Engineer: The target is a transcriptional repressor from the Patescibacteria group, possibly a single domain of it.

Target sequence: MNKEELKNLIKEAGLRVTIHRLAVLLAVVKAKQPVTVYELTEILRKKENIDQATIYRNLSSLHIAGILRRLDFNHGHAHYELETGTASHQIVCGKCETIEKIEGVSIDNAIQKMIQKSKKFKNTTTHSIEVYGVCKACV

Starting minibinder: GRSVTIPVEIEHRGRIHRVRARVVRIGDLSPFRARLPNGDVFRILQRVTSSDMVLRAVLRAPDGRISHEIVRLTLSDDARRALARLPR

Folding the sequences together gives this model.
């Protein structure tokens, strides 16, 4: 999504378009994977002179408005990414906590097997999956 | 671009609401806004990829309270076609 489309998305969500809000949203979208407040602070401090408290407030308002989804991983900080409605699958490094978003993989067959074994459920509505490993830099 | 108003079915917490939604197109996303008779407003800011989807919606109550809700959104074939004609 380009800058003009992101401005329109902010407006459509009922939020004011501000320089900081747009900068935060653009940085999240450009990351192409879930990002933390700390990672965004590093990215935006140099370019936009935006402090962490301002970044956190804007992430929070974008999340409340439904533009961003928040991902909570075990023993880690909240990560944010653009809410698109598609399933999100990540591999997380157990040593350095780096994340790789994996696209184009379906677990529907595994979910159907779980439903077939279930005594209490006929179907499911949603799921999320996180996989832990050790990244190449940490081996 | 332009908006379109289409009929939608929203299932929320086991209740089915058949309402009209305002929809716009922004890139790959198709933001929906639907007002219920009780004054609740549902907003869905996500990509619509099928006629039957489970989505996160933002619910705004008349008193201003905001919550995130899981809903099932269903579109008729006619509504889907109207959405497909919406310019970007």
């Amino acid at each position: 999504m380009n800058k003009e489309e992101l401005k329109n998305l902010i407006k459509e969500a009922g939020l004011r378009v501000t320089i900081h809000r747009l900068a935060v949203l653009l940085a999240v979208v450009k990351a192409k994977q879930p990002v933390t407040v700390y990672e965004l602070t590093e990215i935006l401090r140099k370019k936009e002179n935006i402090d962490q408290a301002t970044i956190y407030r804007n992430l929070s308002s974008l999340h409340i408005a439904g533009i961003l989804r928040r991902l909570d991983f075990n023993h880690g900080h909240a990560h944010y990414e653009l809410e698109t409605g598609t399933a999100s699958h990540q591999i997380v490094c157990g040593k350095c906590e780096t994340i790789e978003k994996i696209e184009g993989v379906s677990i529907d067959n595994a979910i159907q097997k779980m439903i077939q074994k279930s005594k209490k459920f006929k179907n499911t509505t949603t799921h999320s999956i996180e996989v832990y490993g050790v990244c190449k830099a940490c081996v | 671009g332009r908006s379109v108003t289409i009929p939608v079915e929203i299932e929320h917490r086991g209740r089915i609401h058949r309402v009209r939604a305002r929809v716009v197109r922004i890139g790959d996303l198709s933001p929906f806004r639907a007002r219920l008779p009780n004054g609740d407003v549902f907003r869905i800011l996500q990509r619509v990829t099928s006629s039957d989807m489970v989505l996160r919606a933002v619910l705004r109550a008349p008193d201003g309270r905001i919550s995130h809700e899981i809903v099932r959104l269903t579109l008729s074939d006619d509504a889907r076609r109207a959405l497909a004609r919406l310019p970007r």

Analyst: Every structure and every effect on binding discussed here is a computed prediction, not a measurement.

Engineer: What is the expected affinity change for the I26L/L45P/Q46F variant?

Analyst: A large decrease. The binder's Ile26 lies against the target's Glu5, Asn8 and Glu12, whereas leucine meets Asn8 and Leu9. Binder Pro45 loses leucine's packing on target Ala13, Gly66 and Ile67, and Phe46 only grazes target Thr84, where glutamine covers Glu83 through Gly85. Proline may also disturb the strand, but the mutations' effects cannot be separated. The starting design remains the parent.

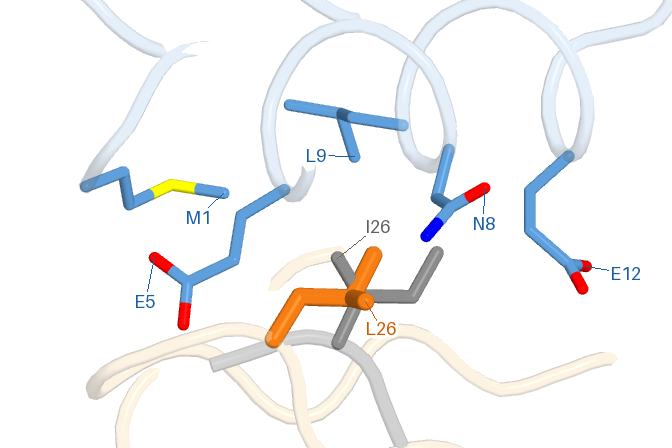
I26L near target Met1, Glu5, Asn8, Leu9 and Glu12, with the old side chain gray, the new one orange and target residues blue. Throughout, dashed lines are the polar contacts of just the one model drawn; the description keeps to bonds found in a majority of the models.

Engineer: Pick the right word for L29A's predicted binding: stronger or weaker?

Analyst: Weaker. From its strand, the binder's Leu29 reaches the target's Met1, Leu9 and Thr84, while alanine just brushes Met1. The backbone hydrogen bond from binder Arg47 to target Thr84 also disappears. A methyl group seems too short to fill this largely nonpolar spot, and Leu29 stays.

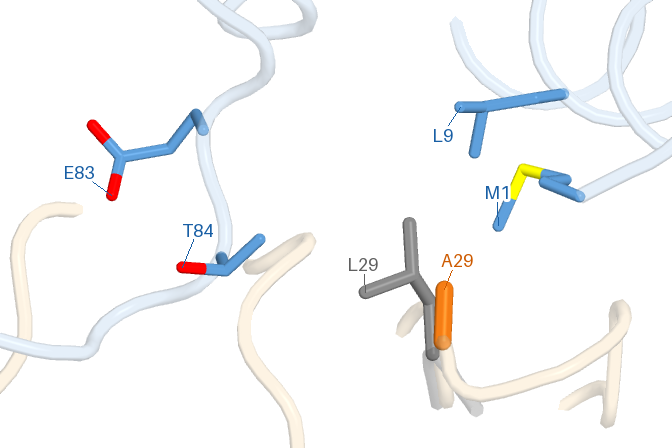
L29A with target Met1, Leu9, Glu83 and Thr84.

Engineer: In predicted binding, is I66V an improvement or a regression over the parent?

Analyst: Neither; it performs on par. Isoleucine and valine at this binder strand position both rest on the target's Ile64, so the extra carbon appears dispensable. With no gain, the parent keeps isoleucine.

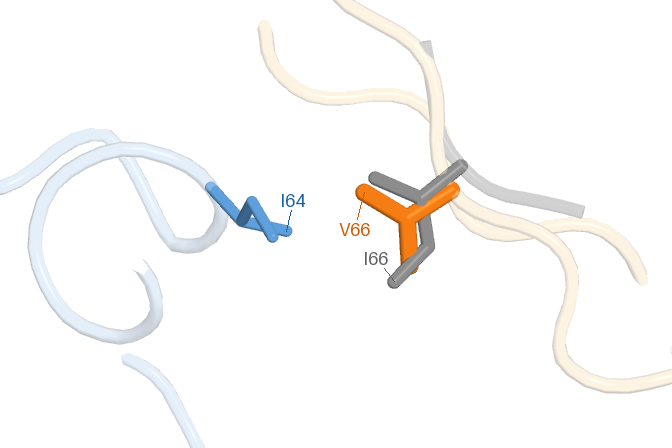
I66V beside target Ile64.

Engineer: Does I26A strengthen the binder's modelled hold on the target?

Analyst: No, predicted binding gets much weaker. Alanine touches the target's Leu9 but gives up Glu5, Asn8 and Glu12 along the same helix. Those residues are polar, yet their side chains have carbon stems that a branched hydrophobic group can cover. Losing that cover probably explains the drop, and the binder retains Ile26.

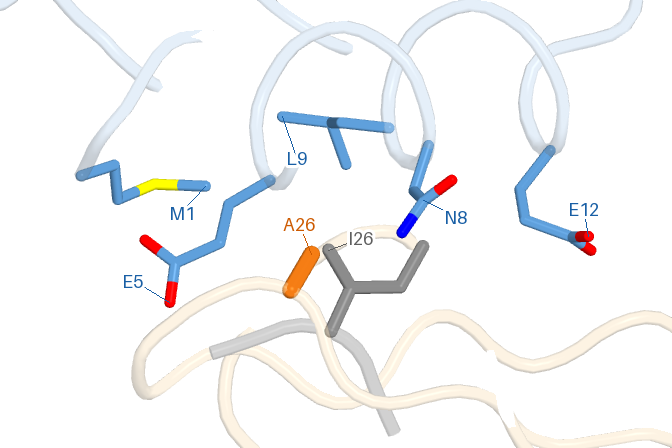
I26A with target Met1, Glu5, Asn8, Leu9 and Glu12.

Engineer: Good or bad for predicted binding: V24H/Q46Y/H68Y?

Analyst: Very bad. In the parent, binder Val24 leans on target Glu12, and Gln46 on Glu83 through Gly85. Binder His68 nestles against target His63 and Ile64 and hydrogen-bonds to their backbone. The variant has no reliable bound arrangement, so its contacts cannot be read. Each replacement is bulkier, which suggests crowding without identifying a culprit. None is kept.

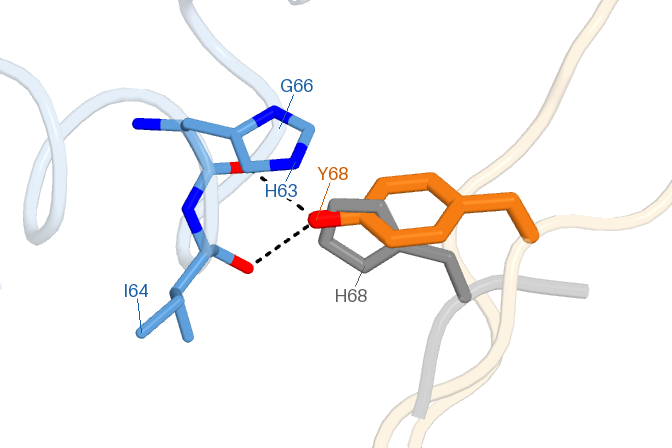
H68Y near target His63, Ile64 and Gly66.

Engineer: How is affinity expected to change with Q46S?

Analyst: It increases. Serine at this binder strand position only skims the target's Thr84, giving up glutamine's broader contact with that loop. Its neighbours rearrange: binder Leu29 trades target Leu9 for Leu82, while binder Leu45 leaves Ala13 and Gly66 and takes up Leu9 and Glu83. My inference is that a smaller side chain lets these leucines settle more favorably. This variant becomes the parent.

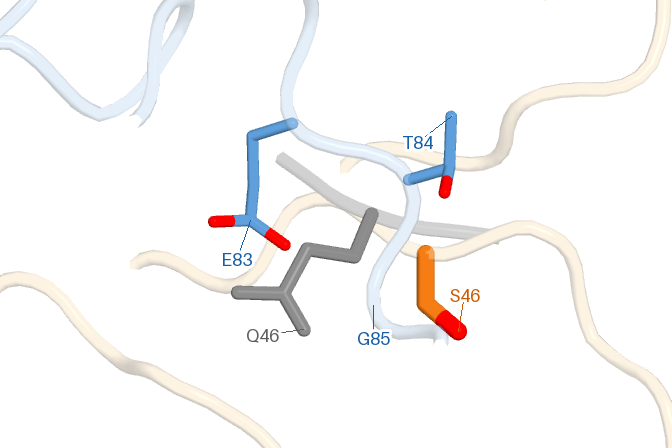
Q46S beside target Glu83, Thr84 and Gly85.

Engineer: Stronger or weaker in the predictions: R2I/L29N/R47E?

Analyst: Far weaker. The binder's Arg2, in a loop, has no lasting target contact, but Leu29 sits against target Met1, Leu82 and Thr84, and Arg47 both packs and pairs backbones with Thr84. The variant's placement is too uncertain to describe. Polar asparagine may suit the greasy patch poorly, and glutamate may be repelled by target Glu83, but this step isolates neither idea. The parent stands.

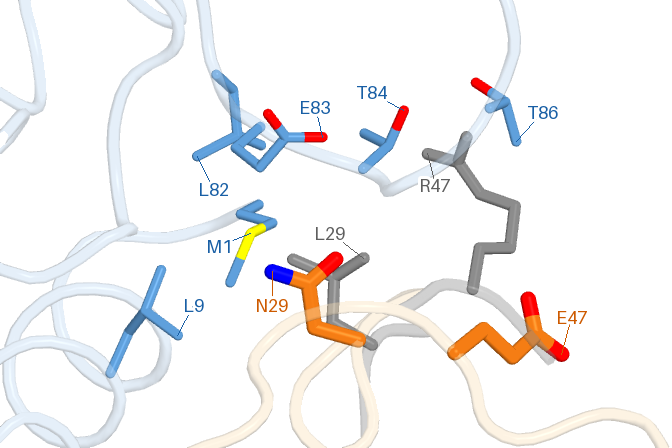
L29N and R47E with target Met1, Leu9, Leu82, Glu83, Thr84 and Thr86.

Engineer: Does V19A/P31A/R60Q come out as an improvement or a regression in modelled binding?

Analyst: An improvement. Binder strand positions 19 and 60 make no steady contact with the target before or after. Binder Pro31 rests on target Glu12, and alanine hardly reaches it. The contacts therefore do not explain the gain. Replacing proline restores a backbone NH that could help the strand, but no single mutation can take the credit. All three go into the new parent.

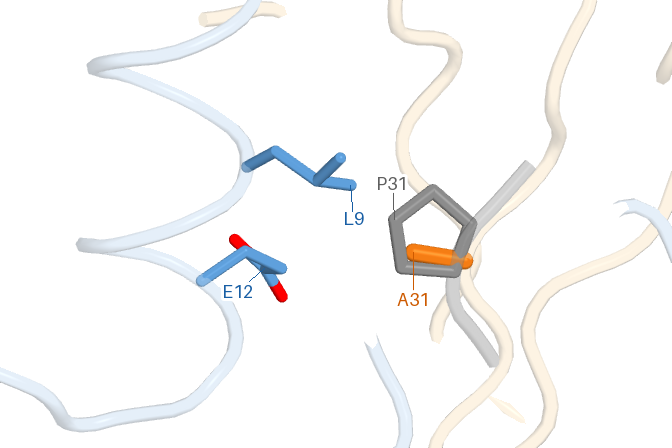
P31A near target Leu9 and Glu12.

Engineer: Is L29Y/L45V/L55S predicted to tighten the binder's grip?

Analyst: No, it loosens it greatly. Binder Tyr29 keeps target Met1 and Leu82 but swaps Thr84 for Leu9. Val45 keeps target Leu9 and exchanges Glu83 for Ala13, while Ser55 loses leucine's contact with target Gly85. The whole binder shifts, forming some new contacts but breaking Arg22's salt bridge to target Glu12 and Arg47's backbone bond to Thr84. Reshaping several hydrophobic side chains together apparently spoils the fit, so the leucines stay.

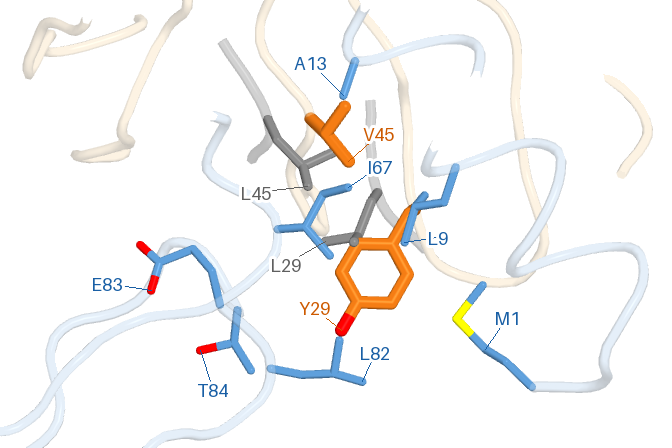
L29Y and L45V with target Met1, Leu9, Ala13, Ile67, Leu82, Glu83 and Thr84.

Engineer: Is G27V/L55I/I70K good or bad for computed binding?

Analyst: Markedly bad. Binder Val27 presses on target Met1 and Glu5, where the loop's glycine scarcely touches Glu5. Binder positions 55 and 70 still meet target Gly85 and Thr126, respectively. However, binder Ile26 loses target Asn8, and Leu45 loses Glu83. Valine might strain a loop that needs glycine's flexibility, or lysine's charge might be costly to bury; either is conjecture. The parent is unchanged.

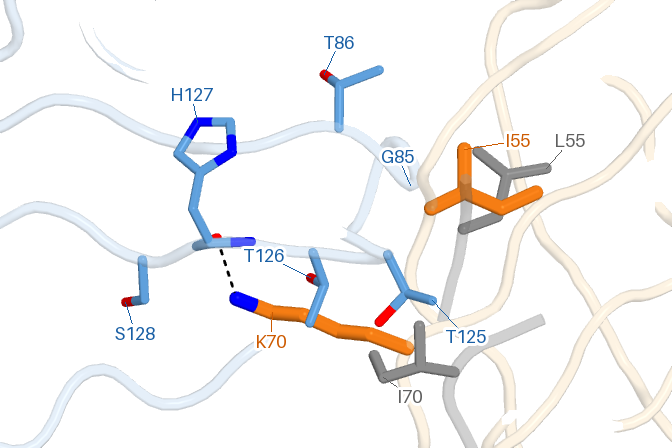
I70K and L55I with target Gly85, Thr86, Thr125, Thr126, His127 and Ser128.

Engineer: What affinity change is expected from R80L?

Analyst: None to speak of. This position lies in the binder's helix, where neither arginine nor leucine engages the target. Elsewhere, binder Arg33 gains a hydrogen bond to the backbone of target Glu12, without evident benefit. Arg80 stays.

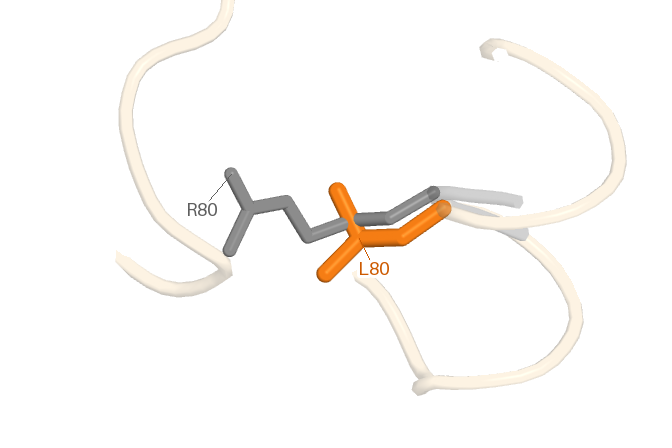
R80L, with no target residue close enough to draw.

Engineer: Which word fits the predicted binding of R22K/L29F/S46Y, stronger or weaker?

Analyst: Weaker, by a wide margin. Binder Lys22 fails to keep arginine's salt bridge with target Glu12. Phe29 meets the same target residues as leucine, but Tyr46 loses even serine's light touch on Thr84 and Gly85. Binder Leu45 also lets go of target Glu83, and Arg47's backbone bond to Thr84 is gone. The aromatic rings may push the binder off that loop, though their separate effects are unknown. Nothing carries forward.

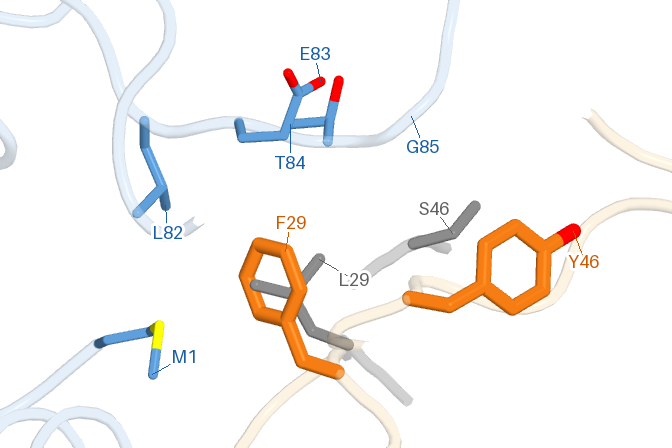
L29F and S46Y with target Met1, Leu82, Glu83, Thr84 and Gly85.

Engineer: Against the parent, is S46T a predicted improvement or regression?

Analyst: Neither; the two are level. Like serine, threonine only brushes the target's Thr84 and Gly85. There seems to be room for an added methyl group, consistent with this binder position favoring a small side chain. Serine is retained.

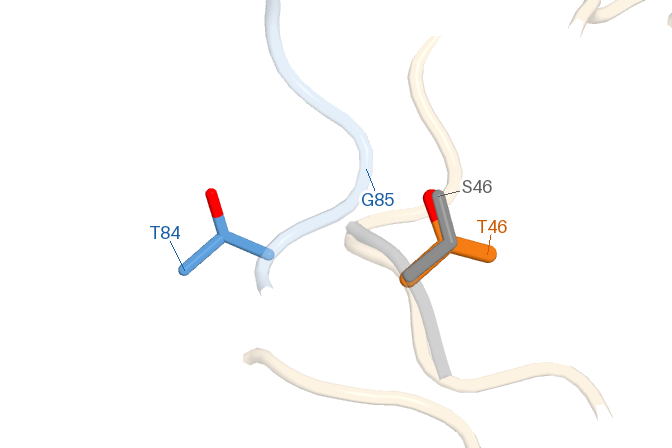
S46T beside target Thr84 and Gly85.

Engineer: Does S30F strengthen binding in the model?

Analyst: No, predicted binding stays roughly where it is. Although binder position 30 adjoins Leu29, neither serine nor phenylalanine makes steady contact with the target. Consecutive side chains in a strand usually point opposite ways, so the ring probably faces away. Ser30 remains.

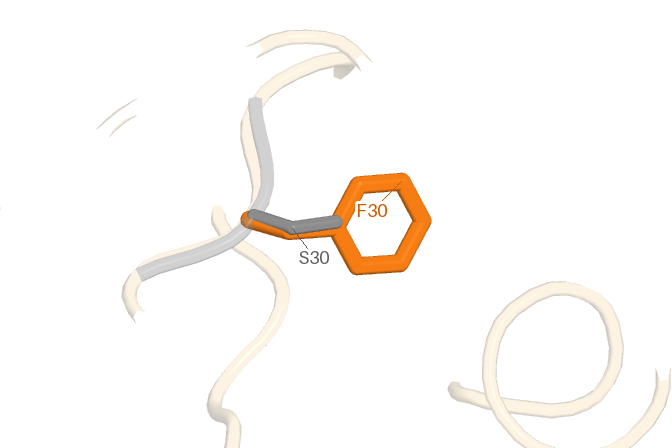
S30F, with no target residue near enough to show.

Engineer: For expected binding, is R22K/R43W/R56A good or bad?

Analyst: Neither good nor bad. Binder Lys22 again lacks the salt bridge to target Glu12. Trp43 spreads over target Glu12, Ala13 and Gly66, where arginine only grazes Ala13 and Ala65, and binder position 56 stays marginally in touch with target Glu83. The new packing may offset the lost bridge, or both may matter little. The parent carries on without these mutations.

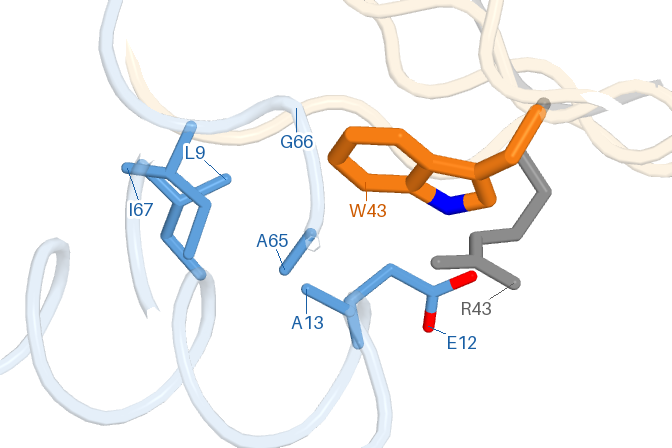
R43W with target Leu9, Glu12, Ala13, Ala65, Gly66 and Ile67.

Engineer: What does A84E do to the expected affinity?

Analyst: Very little. Neither alanine nor glutamate at this site in the binder's helix holds any contact with the target. Binder Arg56 forms a salt bridge with target Glu83, yet the outcome is about equal, so the mutation is not adopted.

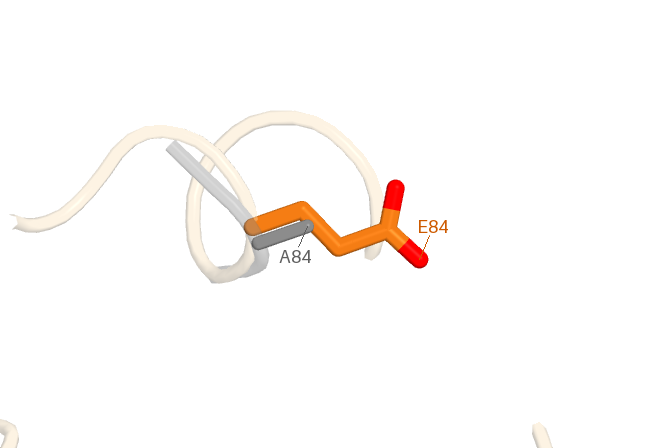
A84E, with no target residue within drawing range.

Engineer: Which design is best overall?

Analyst: The one carrying V19A/P31A/Q46S/R60Q. It is predicted to bind far better than the start, with a confidently modelled interface.

Final sequence: GRSVTIPVEIEHRGRIHRARARVVRIGDLSAFRARLPNGDVFRILSRVTSSDMVLRAVLQAPDGRISHEIVRLTLSDDARRALARLPR

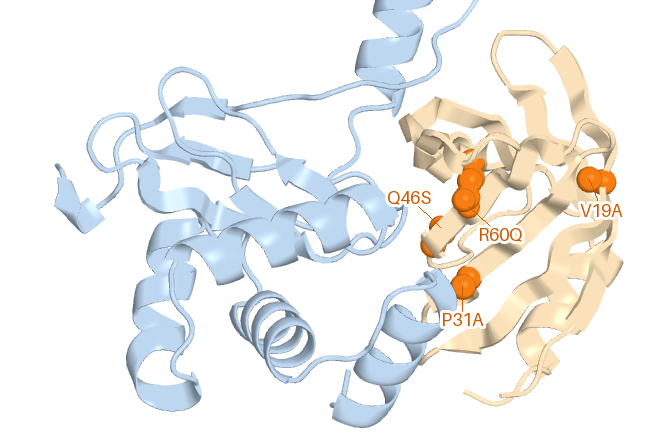
The final complex, with the target pale blue, the binder pale orange and side chains that differ from the start as orange spheres.

Engineer: So what does this target want from a binder?

Analyst: The predictions favor a sheet presenting branched hydrophobic side chains. Binder Ile26 covers target Glu5, Asn8, Leu9 and Glu12, and Leu29 fits against Met1, Leu82 and Thr84. These have the clearest support, since alanine at either weakens predicted binding. Binder Leu45 bridges target Leu9 and Glu83, and beside it position 46 does best with small serine or threonine. The backbone bond from binder Arg47 to target Thr84 looks worth preserving, as several weaker variants lose it.

Around that core, binder Val24 and Arg22 meet target Glu12, although the salt bridge can be lost without net cost in one combination. Binder His68 hydrogen-bonds to the backbone of target His63 and Ile64, and isoleucine or valine at 66 covers Ile64. Binder Val54, Leu55 and Ile70 touch target Thr125, Gly85 and Thr126, respectively, but their individual worth is untested.

The predictions argue against trimming 26 or 29 to alanine. Less certainly, because the evidence comes from combined mutations, they disfavor aromatics at 46, polar or aromatic residues at 29, and proline at 45. The substitutions at binder positions 30, 80 and 84, which make no steady contact with the target, offer no predicted gain.